Side-chain changes in a minibinder against a galactose-binding lectin

The starting design was a 64-residue minibinder that laid two helices across a mostly loop-built surface of a galactose-binding lectin from Autobranchia. Every structure and outcome here reflects how a prediction model saw the interface, and none was measured in a lab.

Target sequence: MTTFLIKHKASGKFLHPYGGSSNPANNTKLVLHSDIHERMYFQFDVVDERWGYIKHVASGKIVHPYGGQANPPNETNMVLHQDRHDRALFAMDFFNDNIMHKGGKYIHPKGGSPNPPNNTETVIHGDKHAAMEFIFVSPKNKDKRVLVYA

Starting design: MSFAEYLEDRQRKFREFFEQFEDFLKKAPPEERKRKMRIYMGMIRRQLEKIREKLEKDIRRRRQ

Modelled complex:
């Protein structure tokens, strides 16, 4: 099982649970932050083909669009939640540097900035552009891309 | 991005992938290797289709 950081390509910031807790509450927002520590490590649990759960290693909670909708509207916040169901399925795209929700939209920094400040929220959005790209990197080398379907 | 720059970017991504691919397969439990191989071969196939589509668009544009 590969452990990785989720790095916003344009800014170099990483996906974190807001507040940096090892056991964030359900619906804790996922934000971008420059810090690196083990409480922002992720693993990918494959469920069906390319679809799987993005697991926060420290807590075991997984990434969700807030409200758990199958087709969340643009600007729906990304959060951590313990529940596992079809509306929390994502595909991690090594070649196109994106994270797609099964509803067809992507994880974005709120506002779409290439250099979002620390604690900028992440959201669902349908747009594709360079500022929404994410890469998956080694905790030991934040510039080394890793294969997460391990 | 020009088509040539696009291809160079795709070549770099494929190189990064294949540099890790052997080690990835060795670390995968034997019962999981076939499934993981299928997942990554699917990604590669989709990427090759995108390259083909962009090549066809580039050819059509040059003929206009």
């Amino acid at each position: 099982m590969t452990t990785f950081l989720i790095k916003h390509k344009a800014s170099g910031k990483f996906l974190h649970p807001y507040g940096g807790s090892s056991n964030p509450a359900n619906n804790t927002k996922l934000v971008l932050h420059s810090d690196i520590h083990e409480r922002m490590y992720f693993q990918f649990d494959v469920v069906d083909e390319r679809w799987g759960y993005i697991k926060h290693v420290a807590s075991g909670k997984i990434v969700h669009p807030y409200g758990g909708q199958a087709n969340p509207p643009n600007e729906t916040n990304m959060v951590l939640h313990q529940d596992r169901h079809d509306r929390a399925l994502f595909a991690m795209d090594f070649f196109n540097d994106n994270i797609m929700h099964k509803g067809g939209k992507y994880i974005h920094p709120k506002g779409g900035s290439p250099n979002p400040p620390n604690n900028t929220e992440t959201v669902i959005h349908g747009d594709k552009h360079a500022a929404m790209e994410f890469i998956f990197v080694s905790p030991k080398n934040k510039d080394k891309r890793v294969l997460v379907y391990a | 991005m020009s088509f040539a720059e696009y291809l160079e970017d795709r070549q770099r991504k494929f190189r990064e992938f294949f540099e890790q691919f052997e080690d990835f397969l060795k670390k995968a439990p034997p019962e999981e290797r076939k499934r993981k191989m299928r997942i990554y071969m699917g990604m590669i196939r989709r990427q090759l289709e995108k390259i083909r589509e962009k090549l066809e668009k580039d050819i059509r544009r040059r003929r206009q």

The binder's first helix set Phe14, Phe17 and Phe24 along a hydrophobic patch formed by the target's Phe94, Phe95, Leu147 and Tyr149, while Lys13 and Glu16 paired with target Asp97 and Arg145, respectively. From the second helix, Tyr40 and Met43 covered the same patch.

The first candidate, K50V, ranked about level with the start, which remained the working design. Lys50, on the second helix, had sat near the like-charged target Lys128. Valine removed that possible repulsion but found no lasting contact of its own.

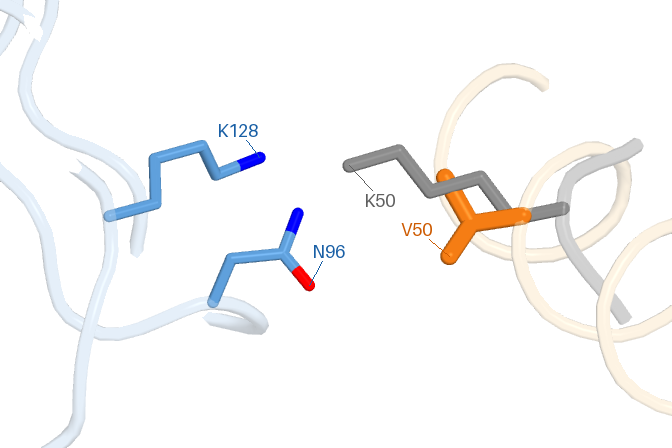
K50V near target Asn96 and Lys128, with the old side chain gray, the new one orange and target residues blue. Only one of the repeated predictions is pictured each time, with dashes for its possible hydrogen bonds; the description keeps to bonds found in a majority of the models.

F17T with Y40A ranked far lower. Binder Phe17 had rested on target Phe94, Phe95 and Leu147, and binder Tyr40 on Leu147 and Tyr149. The candidate could not be placed reliably, plausibly because each helix had lost an aromatic anchor.

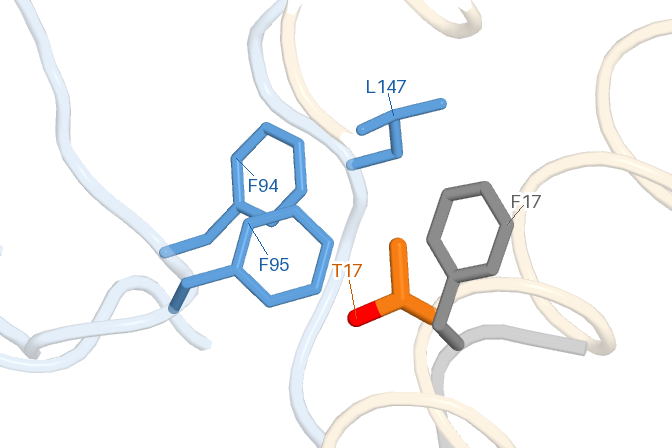
F17T with target Phe94, Phe95 and Leu147.

With R10M and K34Q the modelled interface improved, and both entered the working design. Binder Arg10 had hydrogen-bonded to the backbone of target Phe95, whereas methionine packed against that residue, a reasonable match of a flexible nonpolar chain to an aromatic one. Binder position 34 had no stable contact either way, and Arg46 gained a salt bridge to target Glu49. Neither mutation was tested alone, so the credit cannot be divided.

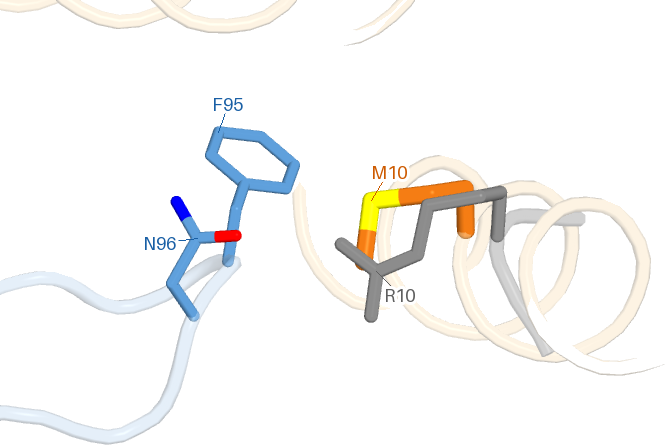
R10M beside target Phe95 and Asn96.

K13W with Q20I was computed to be strongly unfavorable. Binder Lys13 had bridged to target Asp97 and hydrogen-bonded to the Phe95 backbone, while Gln20 had bonded to the backbone of target Arg145 and Leu147. No dependable pose emerged, perhaps because the hydrophobic replacements could not reproduce those polar links.

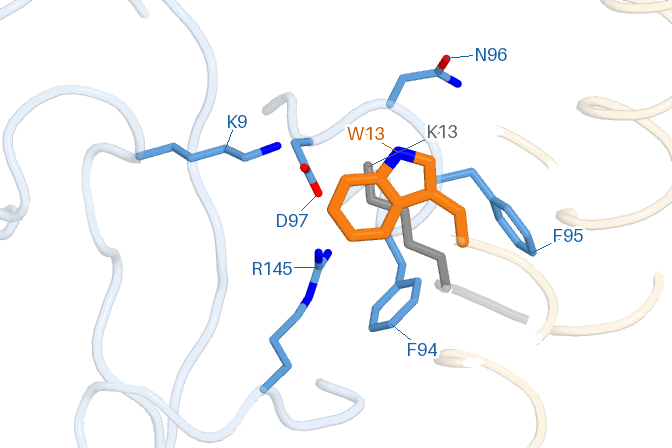
K13W among target Lys9, Phe94, Phe95, Asp97 and Arg145.

K13V on its own ranked far below the working design. Valine lay against target Phe94 and Phe95, but the salt bridge and backbone hydrogen bond disappeared, and binder Met10 came off Phe95. Lysine's reach and charge apparently outweighed the cost of lying near the target's positive Lys9 and Arg145.

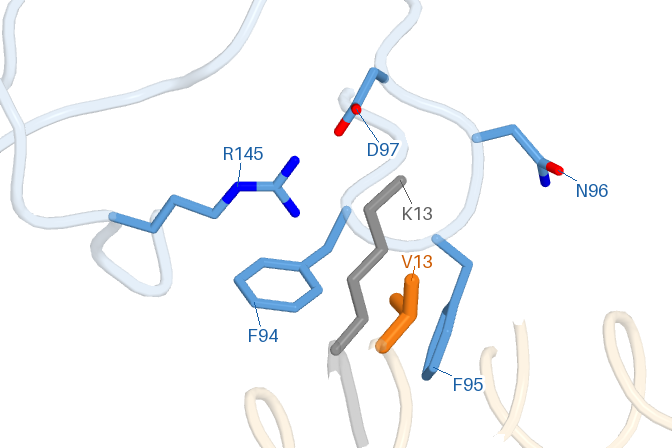
K13V with target Phe94, Phe95, Asp97 and Arg145.

Under F17R the modelled interface deteriorated sharply, leaving no trustworthy placement. The mutation put a charge where a ring had nestled among target Phe94, Phe95 and Leu147, a nonpolar setting that would probably do little to repay arginine for shedding its water.

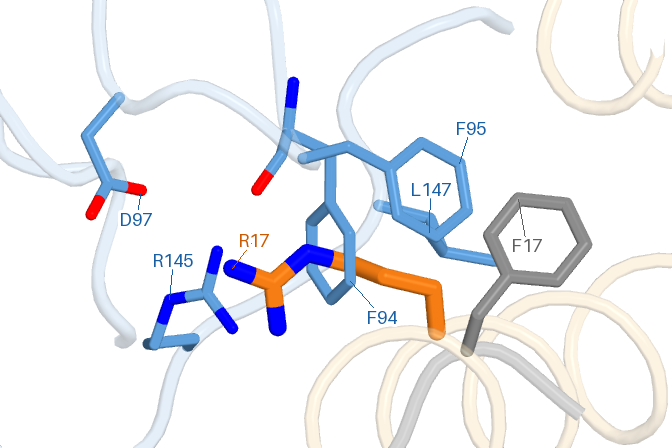
F17R laid onto the earlier design's pose, with target Phe94, Phe95, Asp97, Arg145 and Leu147.

The candidate carrying E16W and R46E ranked lower. Tryptophan spread over target Phe94 and Arg145 through Leu147 but gave up the salt bridge to Arg145. Binder position 46 switched its ionic partner from target Glu49 to Arg50. Meanwhile Phe17 lost target Phe95 and Gln20 lost its bond to the target's Arg145 backbone, so the new packing may have come at the neighbors' expense.

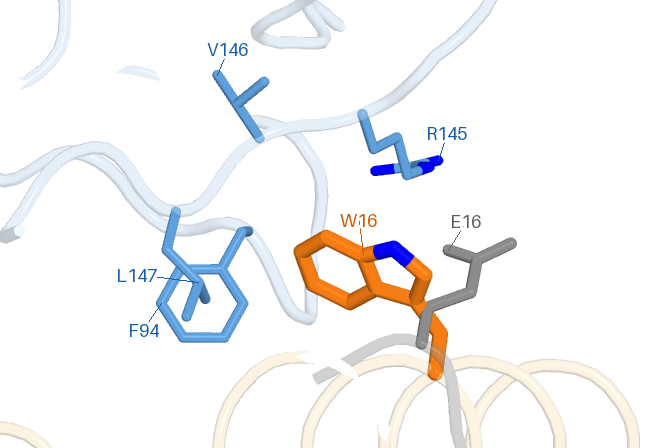
E16W with target Phe94, Arg145, Val146 and Leu147.

Q20N was computed to be unfavorable. Asparagine still touched target Leu147, but glutamine's hydrogen bonds to the Arg145 and Leu147 backbone were gone, along with its packing on Val146. The same amide on a chain one carbon shorter presumably could not reach.

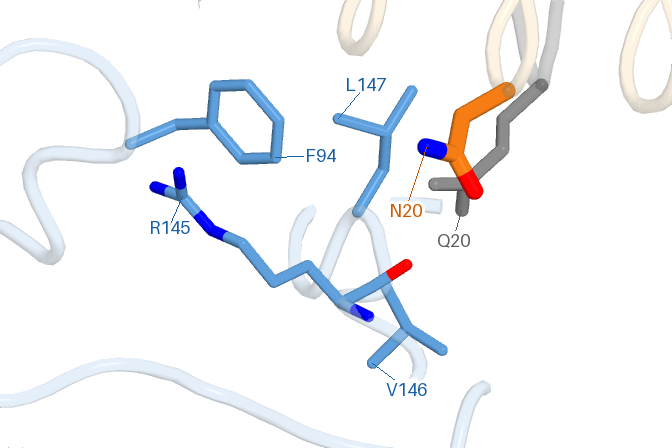
Q20N beside target Arg145, Val146 and Leu147.

F21M ranked higher and was carried forward. Both side chains at this first-helix position only grazed target Leu147, so direct contacts do not explain the gain. The helices may have settled differently: binder Glu16 now packed on target Phe94 and Ile39 on target Glu49, while Lys36 traded packing on target Ala150 for a hydrogen bond to its backbone.

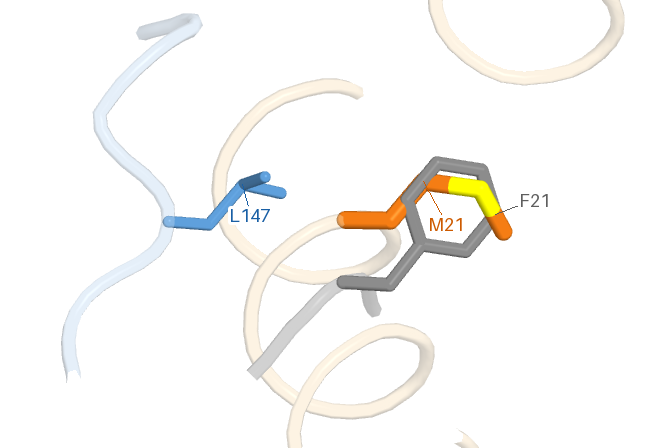
F21M near target Leu147.

Combining K13V and Q20Y made the modelled interface deteriorate greatly. Tyrosine covered target Phe94 and Arg145 through Leu147, keeping the backbone bond to Arg145 but not to Leu147. Valine again lacked the link to target Asp97. Since K13V had been so costly alone, it could account for this result, leaving the tyrosine's own effect uncertain.

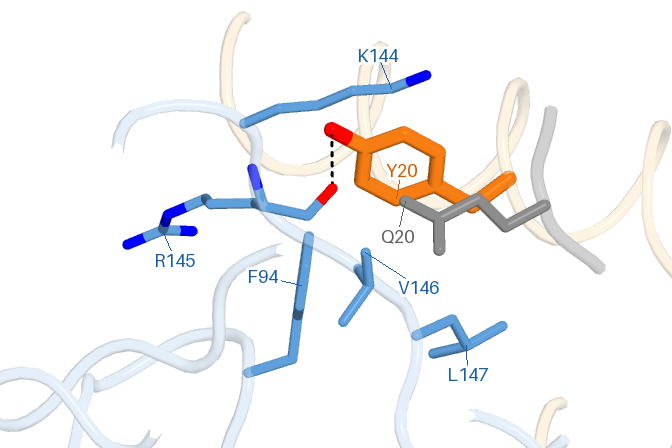
Q20Y with target Phe94, Arg145, Val146 and Leu147.

E16D left the ranking essentially unchanged and was not kept. The shorter acid stayed against target Phe94 but no longer paired with Arg145, suggesting that this salt bridge contributed little.

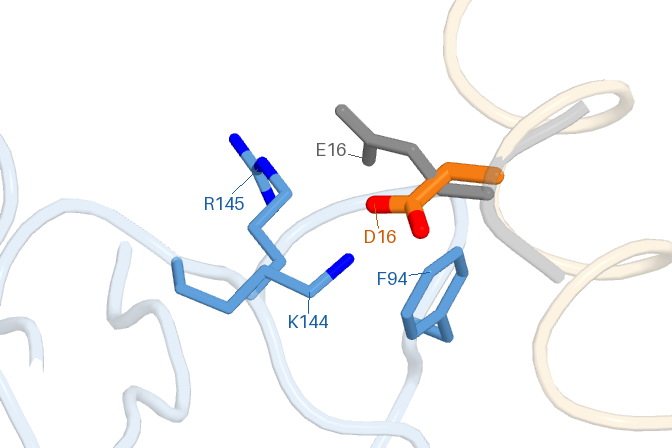
E16D near target Phe94, Lys144 and Arg145.

K13A together with F17L ranked much lower. Leucine retained the ring's partners, target Phe94, Phe95 and Leu147, whereas alanine kept only packing on Phe95. Losing the polar contacts of binder Lys13 fits the earlier results, though leucine may also have filled the patch less well.

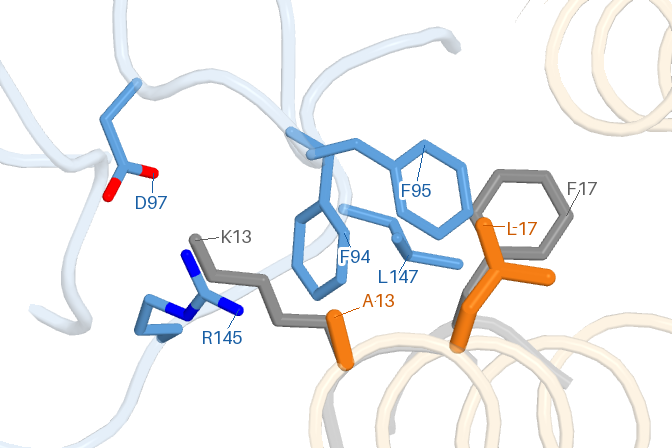
K13A and F17L with target Phe94, Phe95, Asp97, Arg145 and Leu147.

The pairing of F17S and Q47M was computed to be unfavorable. Serine stayed by target Phe94 and Leu147 but lost Phe95, as did binder Phe14. On the second helix, Met47 touched target Phe95 without glutamine's hydrogen bond to Asn96. Binder Met21 now packed on target Leu147 and Ala150, which may have softened the loss of the ring.

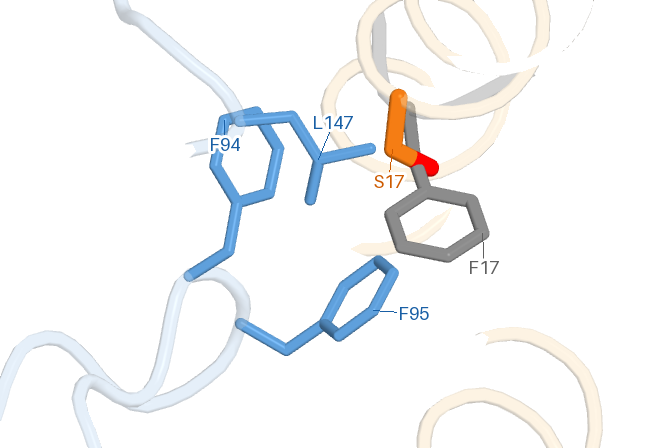
F17S with target Phe94, Phe95 and Leu147.

E8A with L55Y ranked about the same, and the working design stood. Neither binder position, one on each helix, engaged the target consistently before or after mutation.

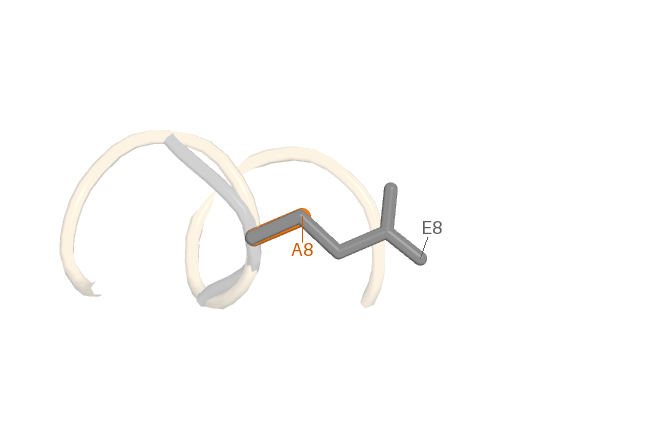
E8A, with no target residue near enough to draw.

With E16Q and Q47R the modelled interface deteriorated. Binder Gln16 kept target Phe94 but lost the Arg145 salt bridge, a loss that E16D had tolerated. Arg47 preserved the contacts with target Phe95 and Asn96, while nearby Lys50 lost a salt bridge to target Asp93 that the working design had by then acquired. The contacts offer no clear cause, although both mutations made the binder more positive beside a site with several basic residues.

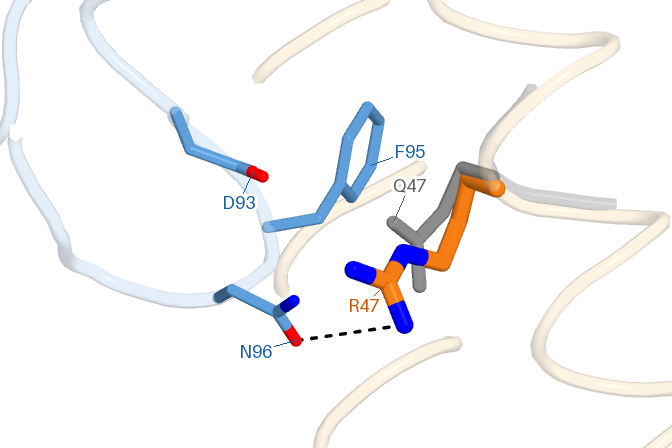
Q47R with target Asp93, Phe95 and Asn96.

Y40E plus R46Q ranked far lower. Binder Tyr40 had lain on target Leu147 and Tyr149 and hydrogen-bonded to the latter's backbone, but glutamate scarcely reached either. Gln46 lost the bridge to target Glu49 and only brushed Arg50, and binder Phe24 came away from target Leu147 and Ala150. The hold on the target's C-terminal stretch seems to have loosened, though either mutation could have contributed.

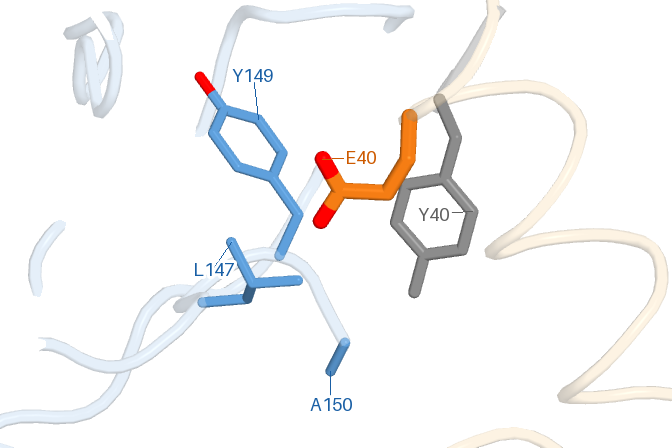
Y40E beside target Leu147, Tyr149 and Ala150.

Q47A was computed to be roughly neutral and was not adopted. Alanine still met target Phe95, while the hydrogen bond to Asn96 and the bridge from binder Lys50 to target Asp93 both vanished. Neither appeared essential, although new packing of binder Met43 on target Leu147 may have compensated.

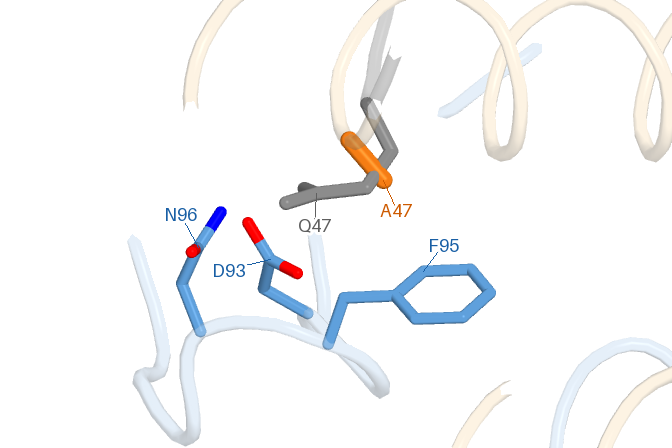
Q47A with target Asp93, Phe95 and Asn96.

M43Y with Q47N ranked far below the working design. Binder Met43 had touched target Tyr149; tyrosine added packing on Phe94 and Phe95 and hydrogen bonds to the Met92 and Phe94 backbone. Binder Asn47 kept glutamine's partners. These contacts do not explain the drop, though a rigid ring might have crowded a space that suited methionine.

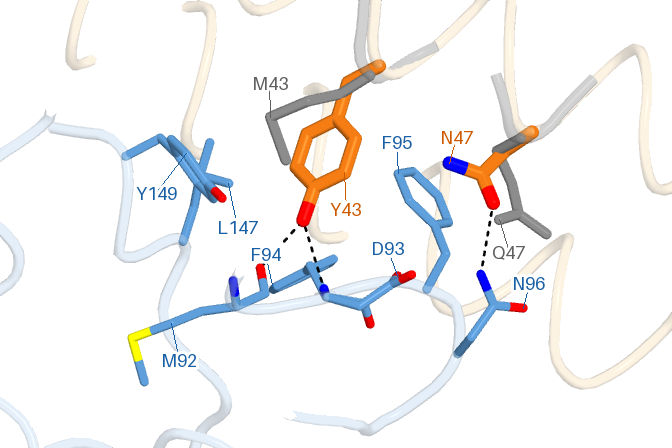
M43Y and Q47N with target Met92, Phe94, Phe95, Asn96 and Tyr149.

The best design overall carried R10M, K34Q and F21M. It ranked far higher than the start, and its interface was predicted with confidence.

Final design: MSFAEYLEDMQRKFREFFEQMEDFLKKAPPEERQRKMRIYMGMIRRQLEKIREKLEKDIRRRRQ

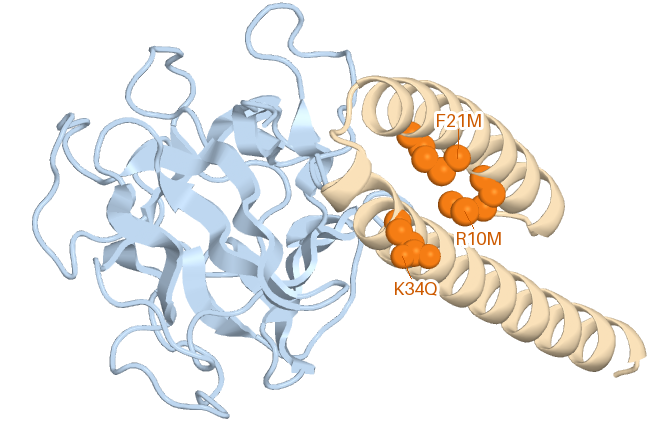
The final complex, with the target pale blue, the binder pale orange and side chains that differ from the start as orange spheres.

Against this lectin, the predictions favored hydrophobic cover over target Phe94, Phe95, Leu147 and Tyr149, held in register by polar side chains long enough to reach their partners. On the binder's first helix, that meant an aromatic Phe17 flanked by Phe14 and Phe24, Lys13 reaching target Asp97 and the Phe95 backbone, and Gln20 reaching the backbone of target Arg145 and Leu147. Methionine was preferred at binder position 21 and, together with Gln34, at position 10. On the second helix the predictions supported keeping aromatic Tyr40, flexible Met43 and positive Arg46, although each was only ever changed alongside another residue.

Binder positions 8, 16, 47, 50 and 55 each tolerated a substitution. The changes to avoid were replacing Lys13 with a nonpolar residue, shortening Gln20, and putting small or charged side chains in place of Phe17 or Tyr40. Candidates with a new aromatic at binder position 16, 20 or 43, each paired with another mutation, gained contacts there yet ranked lower, so extra contact alone was a poor guide to what the predictions favored.